Side-chain substitutions in a minibinder against a sensory transduction regulator

The target is a sensory transduction regulator from Actinomycetes.

Target sequence: MTTDPSSTPAPGDEIVVPDRRFVEHLLDEMELSYVVDEDGDLAAPFEHFRTYFMFRGEDTDRTFSVRAFYDRAYPIEMKPRLLEVADDWNRRTLWPKLYSFTTDDGVVRLIGEAQMSIGVGVGRDHFRVATVNWTHACTQVDDWLVQQLGGADRVTPDRRTVEAGEEPTDDPGPA

Starting binder, the initial template: MEVIIEIPEDVDKDEEFQDYLMEAHKKAEKKNPSIKKVVIKKKKSNGNGTLEQAFAAILAAFEAAL

Modelled complex:
């Protein structure tokens, strides 16, 4: 064993299987705000999205994910453009992968996600660095969306065309 | 600082609850930056829990923390 501090092994060479508490401590060190729910995933609010820190699977198949759910919502008519924007991001970047989902009321939103296998063990410092880098990359997606599509927080579908054939109701709803 | 919020168990996975909670958390942190950790506790409601009850609990907890 060495007695020279400059040759002391780095603290992060330990192999660990990270868990929810490990991520809670990491978020504390990053001075980030978060929500803990015993039955749910850790969630962190950001100005334009929220991120979930998710553990799934068992034993050697256990995975860790950072999943960002972006606040911006677009009408279904924009979906082809959103897919092009997401594809362009995915071609240029390592993380997060972007994909869309469409809600029942006809708006499209984006999810950003990065994942790693942790069940066989990972380096402690490797996990910390990856999680920080993924969280930072998630913040850069919103800037990308603004650059590509403009800064509107929400875009609502045009409902008037859809309602032309409905029974007469005196419920105008917001336009 | 840790803020504890008790809500009816029926609403904890509701998307509208989640949106409201996240927005309230962001607003509260802007006013008091020491508000970082929020802990959700569920209480038994026998199916009678409502979003209005959850919103009231969120508002009260953050107002007390400010």
């Amino acid at each position: 064993m060495t007695t020279d501090p400059s040759s002391t092994p780095a603290p992060g060479d330990e192999i660990v299987v990270p868990d929810r508490r490990f991520v809670e401590h990491l978020l504390d060190e990053m001075e980030l705000s978060y929500v803990v729910d015993e039955d749910g995933d850790l969630a962190a609010p950001f100005e334009h999205f929220r991120t979930y820190f998710m553990f799934r699977g068992e034993d050697t198949d256990r995975t860790f994910s950072v999943r960002a759910f972006y606040d911006r919502a677009y009408p279904i008519e924009m979906k082809p453009r959103l897919l092009e924007v997401a594809d362009d991001w995915n071609r240029r970047t390592l993380w997060p992968k972007l994909y869309s989902f469409t809600t029942d009321d006809g708006v499209v939103r984006l999810i950003g996600e990065a994942q790693m296998s942790i069940g066989v063990g990972v380096g402690r410092d490797h996990f910390r660095v990856a999680t920080v880098n993924w969280t930072h990359a998630c913040t850069q997606v919103d800037d990308w969306l603004v650059q590509q599509l403009g800064g509107a927080d929400r875009v609502t579908p045009d409902r008037r065309t859809v309602e032309a054939g409905e029974e007469p109701t005196d419920d105008p709803g917001p336009a | 600082m840790e803020v504890i919020i008790e809500i009816p168990e029926d609403v904890d996975k509701d998307e509208e609850f989640q949106d409201y909670l996240m927005e309230a958390h962001k607003k509260a942190e802007k006013k008091n930056p020491s508000i970082k950790k929020v802990v959700i506790k569920k209480k038994k409601s026998n199916g009678n829990g409502t979003l209005e009850q959850a919103f009231a609990a969120i508002l009260a907890a953050f107002e007390a923390a400010l």

All structures and binding outcomes described here are computed, and none has been measured.

The first mutant, Asp19Pro/Glu29Gln, comes out ahead in the prediction. Both positions lie in the binder's first helix. Pro19 rests against target Arg50 where Asp19 formed a salt bridge, and Gln29 touches target Ser33 where Glu29 made a hydrogen bond. The binder shifts, and its His25 and the backbone of its Ile35 and Lys36 gain hydrogen bonds to target Ser33. These may compensate for the losses, though neither substitution can be credited alone. This mutant becomes the template.

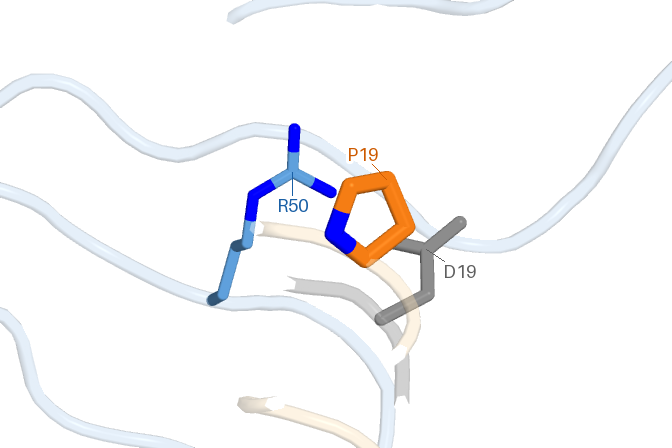
Asp19Pro beside target Arg50, with the old side chain gray, the new one orange and the target blue. Here and below, any dashes link polar atoms that lie close in one sampled model; a bond that most other predictions lack is treated as absent in the text.

Asp12Ser/Leu21Phe/Val38Leu/Lys42Phe falls far behind the template, with no reliable bound structure predicted. In the template, binder Leu21 and Val38 both lean on target Val35, Lys42 forms salt bridges with target Asp37 and Asp39, and Asp12 sits near the like-charged target Asp37. Crowding around the target valine or losing the salt bridges could outweigh any relief from repulsion.

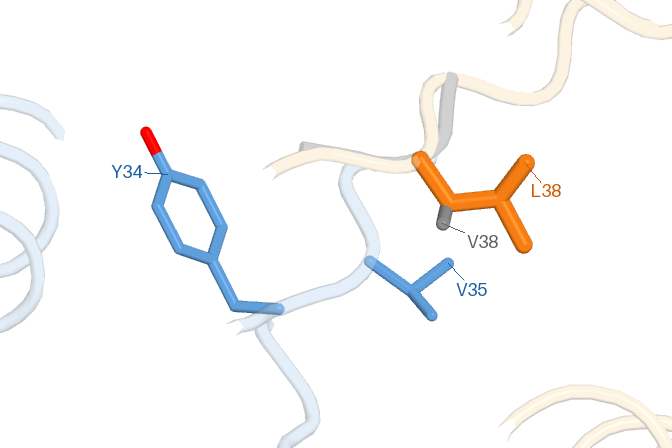
Val38Leu, laid onto the template's pose, with target Tyr34 and Val35.

With Lys30Leu/Ile40Arg, the design comes out far behind in the prediction and cannot be placed confidently. Binder Lys30 only grazes target Glu47. Ile40, in the binder's second strand, lies against target Val35 and Asp37 and shares a backbone hydrogen bond with target Val36. A long, charged arginine may suit this strand pairing poorly, although its effect is not isolated.

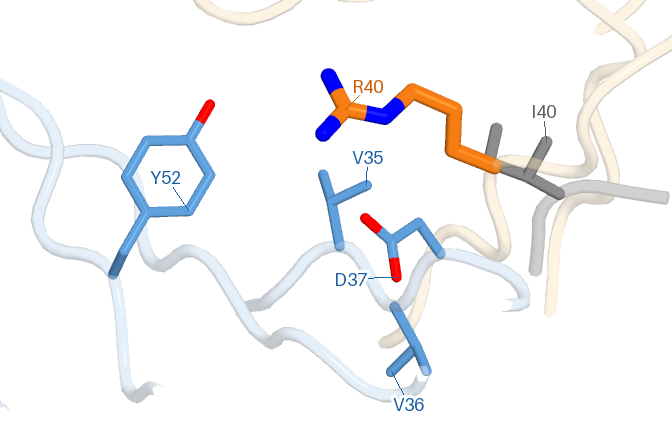
Ile40Arg with target Val35, Val36, Asp37 and Tyr52.

Val38Gly on its own puts the design far behind. Glycine keeps the backbone hydrogen bonds to target Tyr34 and Val36 but has no side chain to cover target Val35. The pose also moves, and binder Gln29 replaces His25 as a hydrogen-bond partner of target Ser33. Backbone pairing appears insufficient: valine probably contributes both nonpolar contact and a preference for the strand shape, which flexible glycine lacks.

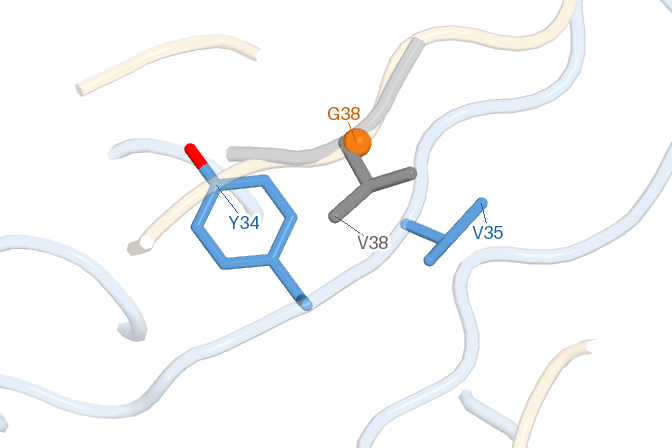
Val38Gly opposite target Tyr34 and Val35.

The prediction places Gln29Ala/Leu51Ser behind the template. Ala29 scarcely reaches target Ser33, against which Gln29 rested. Position 51, in the binder's second helix, has no consistent target contact with either side chain. The binder shifts, bringing its Tyr20 and Phe55 against target Arg160. The cost could come from shortening residue 29 or from an effect of Ser51 on the binder's own fold.

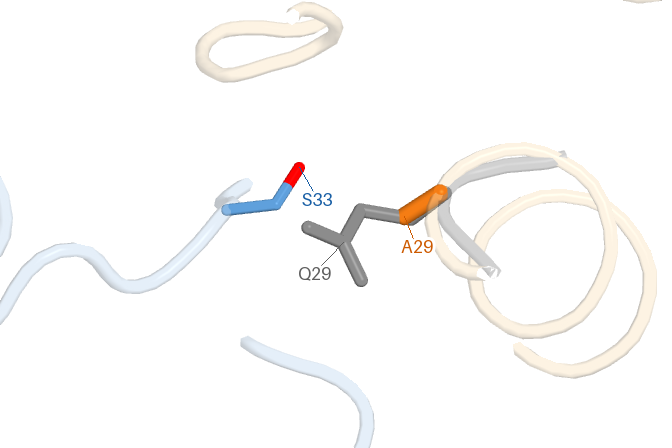
Gln29Ala near target Ser33, with the old binder laid onto the new pose.

His25Phe comes out ahead in the prediction. In the first helix, His25 hydrogen-bonds to target Ser33 and touches target Ser33, Tyr34 and Pro45. Phenylalanine gives up the hydrogen bond, keeps those neighbors and also reaches target Val35. As the pose adjusts, target Ser33 gains a hydrogen bond to binder Gln29 and loses those to the backbone of binder Ile35 and Lys36. This patch seems to reward a larger nonpolar ring more than a polar one. Phe25 joins the template.

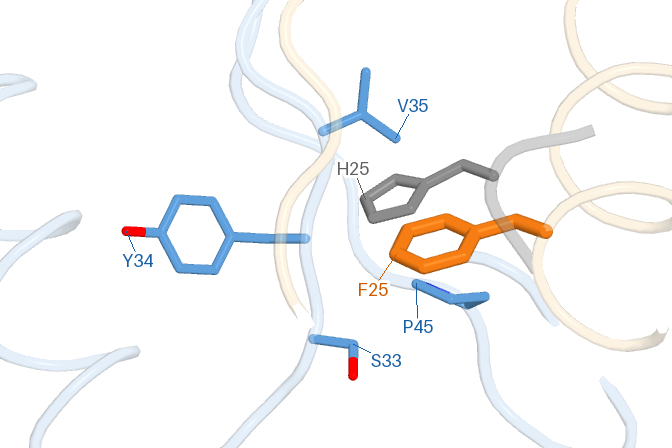
His25Phe among target Ser33, Tyr34, Val35 and Pro45.

Ile35Asn lands far behind, and the prediction yields no dependable pose. Ile35 sits in a binder loop and only brushes target Ser33, so its target contacts do not explain the loss. Its nonpolar side chain may instead support the loop leading into the second strand.

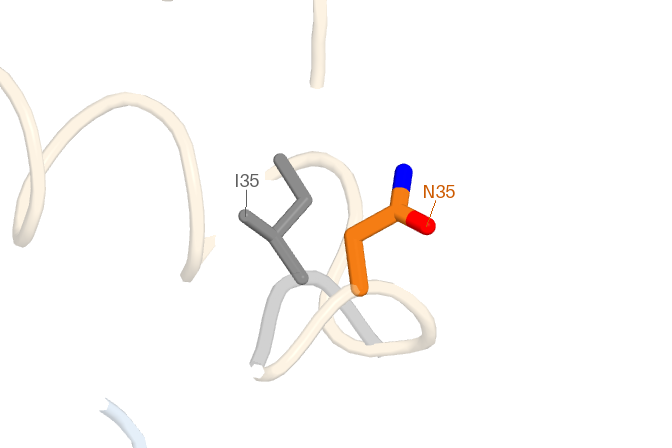
Ile35Asn, with no target residue close enough to draw.

Glu15Gln comes out about level with the template, which is retained. Glu15, in the first helix, has no stable target partner here, and glutamine only skims target Glu166, Glu167 and Pro168. A shift separates binder Pro19 from target Arg50 and breaks the hydrogen bond from binder Lys26 to the backbone of target Glu47, at little apparent net cost.

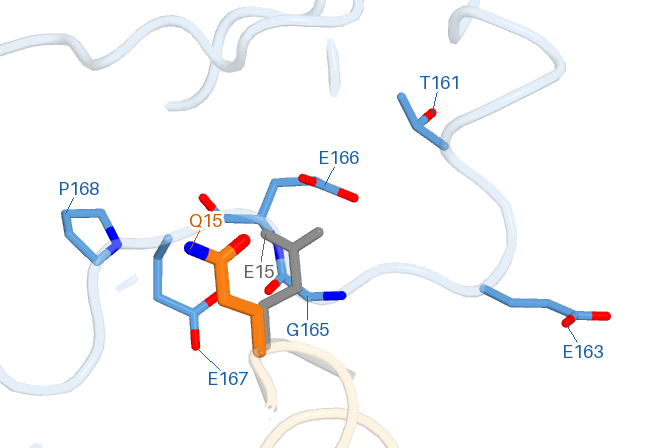
Glu15Gln with nearby target residues, including Glu166, Glu167 and Pro168.

For Glu16Leu/Lys36Glu the prediction is essentially unchanged, and the template stays. Leu16 loses faint contacts with target Arg159 and Arg160. In the loop, Glu36 keeps the backbone pairing with target Tyr34 and adds a backbone hydrogen bond to target Ser33. Among other adjustments, binder Lys13 replaces Lys42 in a salt bridge with target Asp37. The tolerated charge reversal suggests that position 36 works mainly through its backbone.

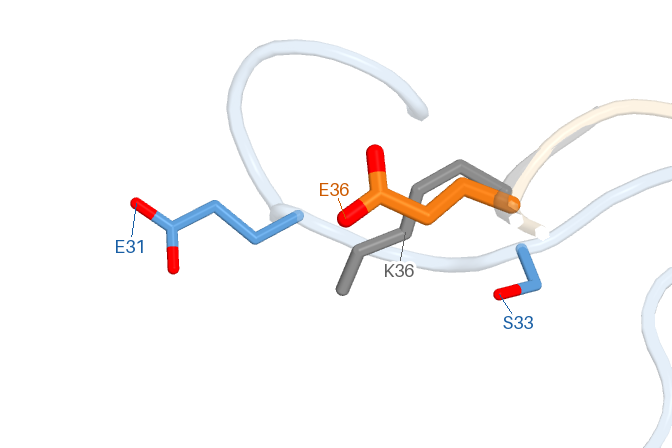
Lys36Glu beside target Glu31 and Ser33.

Glu15Ser/Phe25Ser comes out far behind in the prediction. Ser15 makes only a glancing contact with target Glu167. Where Phe25 covered target Ser33, Tyr34, Val35 and Pro45, serine hardly reaches Val35 and Pro45. The binder moves, and its Pro19 and Lys26 lift off target Arg50 and Pro45, respectively. Given the earlier single substitutions at these positions, losing the ring is the likelier cause.

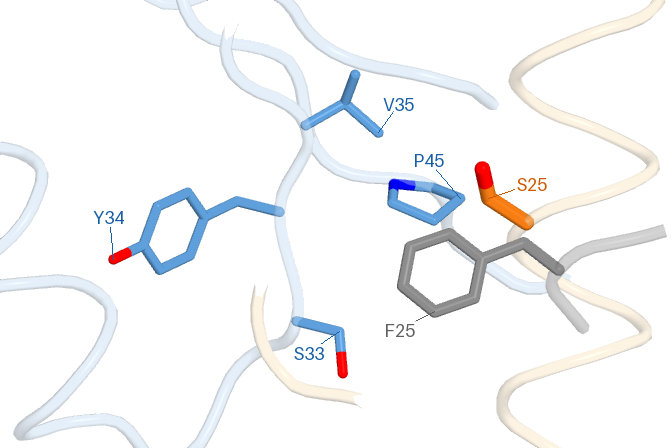
Phe25Ser with target Ser33, Tyr34, Val35 and Pro45.

Lys36Tyr roughly ties with the template and is not carried forward. Tyrosine preserves the backbone hydrogen bond with target Tyr34 and also lies against that residue. The added contact brings no clear predicted benefit, again suggesting that this side chain matters little.

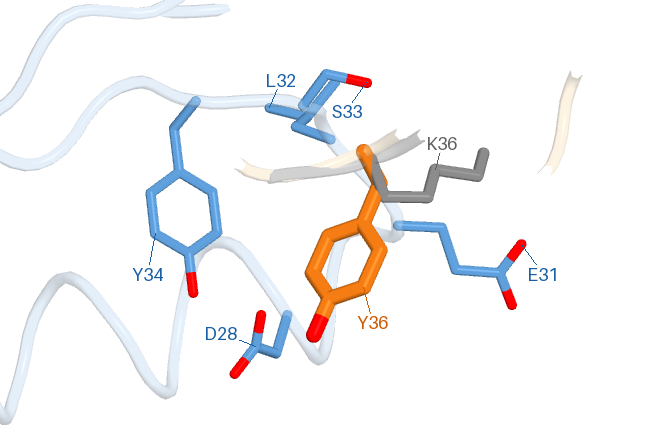
Lys36Tyr near target Asp28, Glu31, Leu32, Ser33 and Tyr34.

The mutant Pro8Asp/Pro19Glu/Lys26Arg/Lys36Arg trails the template in the prediction. In a shifted pose, Glu19 trades proline's contact with target Arg50 for a salt bridge to target Arg109. Arg26 keeps lysine's interactions with target Pro45, Phe46 and Asp71 but loses the hydrogen bond to the backbone of target Glu47, while Arg36 gains one to the backbone of target Glu31. Position 8, in the first strand, has no lasting target contact before or after. These contacts single out no cause.

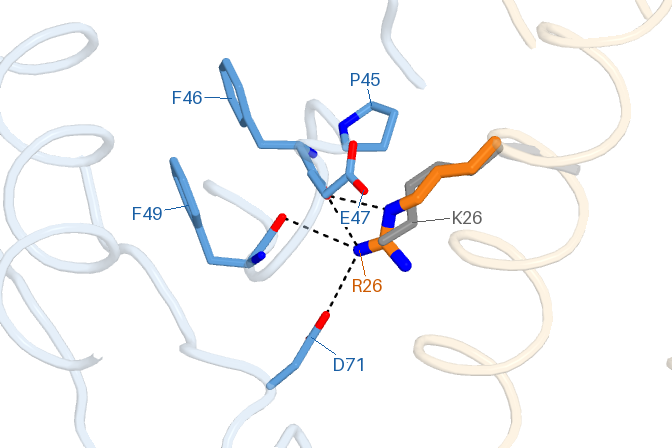
Lys26Arg with target Pro45, Phe46, Glu47, Phe49 and Asp71.

Glu15Gln/Pro19Glu/Leu59Asp/Glu63Ala moves ahead in the prediction. This time Glu19 replaces the proline contact with salt bridges to both target Arg50 and Arg109, and Gln15 lightly touches target Arg50. Positions 59 and 63, in the second helix, remain without regular target partners. An acid pairing with both arginines is a plausible source of the gain, but Pro19Glu is never tested alone and also occurs in the preceding mutant. All four substitutions enter the template.

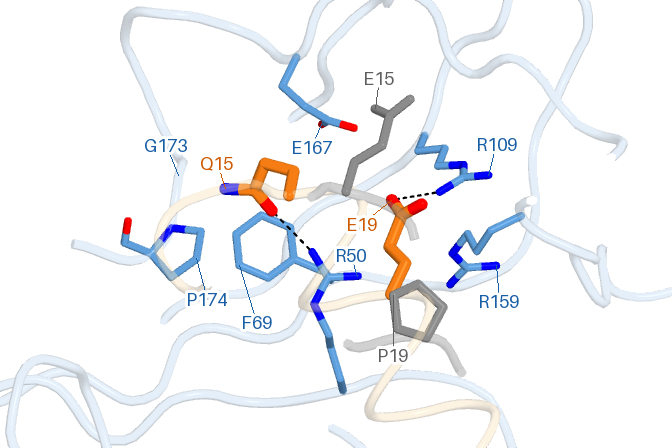
Pro19Glu and Glu15Gln with surrounding target residues, including Arg50 and Arg109.

Gln15His/Glu16Arg/Lys37Tyr/Val39Tyr drops far behind. On the second strand, Tyr37 keeps the contact with target Tyr34 and adds a hydrogen bond to target Asp28, while Tyr39 meets target Val36 more fully than valine did. His15 and Arg16 make little or no target contact. However, binder Glu19 loses its salt bridge to target Arg50, and binder Lys42 loses its bridge to target Asp37. Those losses may outweigh the additions, so new contacts alone are a poor guide.

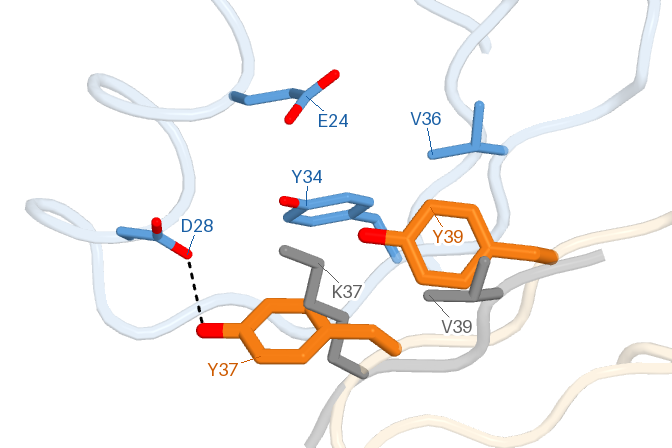
Lys37Tyr and Val39Tyr with target Glu24, Asp28, Tyr34 and Val36.

Tyr20Asp/Lys36Ile/Val38Ser/Phe55Tyr comes out far behind in the prediction, without a trustworthy placement on the target. Binder Tyr20 and Phe55 have no persistent target contacts in the template, and Lys36 pairs with target Tyr34 through its backbone. Removing the nonpolar Val38 from target Val35 is a reasonable suspect in light of Val38Gly, though the other substitutions may contribute.

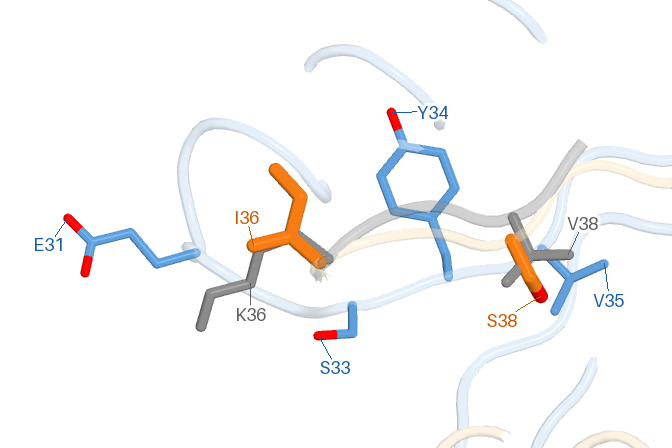
Val38Ser and Lys36Ile, laid onto the template's pose, with target Glu31, Ser33, Tyr34 and Val35.

The best design overall carries Glu15Gln/Asp19Glu/His25Phe/Glu29Gln/Leu59Asp/Glu63Ala relative to the starting binder. It comes out far ahead of that binder in the prediction, and its interface is modelled with confidence.

Final sequence: MEVIIEIPEDVDKDQEFQEYLMEAFKKAQKKNPSIKKVVIKKKKSNGNGTLEQAFAAIDAAFAAAL

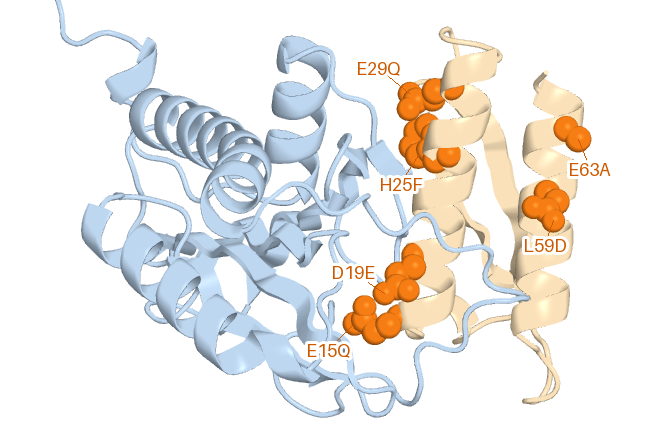
The final complex, with the target pale blue, the binder pale orange and side chains that differ from the start as orange spheres.

Against this target, the predictions favor a binder that pairs a strand with target Tyr34 and Val36, through the backbone of binder positions 36, 38 and 40, and surrounds target Val35 with nonpolar side chains. The binder's strand supplies the branched Val38 and Ile40, and its first helix supplies Leu21, Met22 and Phe25, the last two also covering target Pro45. Single substitutions give the clearest support for valine at 38, a nonpolar aromatic ring at 25 and isoleucine at loop position 35.

Around this center, the favored design matches charges: binder Glu19 with target Arg50 and Arg109, binder Lys26 with target Asp71, and binder Lys42 with target Asp37 and Asp39. Binder Gln18 and Gln29 hydrogen-bond to target Tyr52 and Ser33, respectively. The individual value of these polar pairs is less certain, and binder positions 15 and 36 accept some variety. The predictions argue against glycine at 38 and asparagine at 35 and, less directly, against leucine or serine at 38, serine at 25, arginine at 40 and combinations that break several salt bridges at once.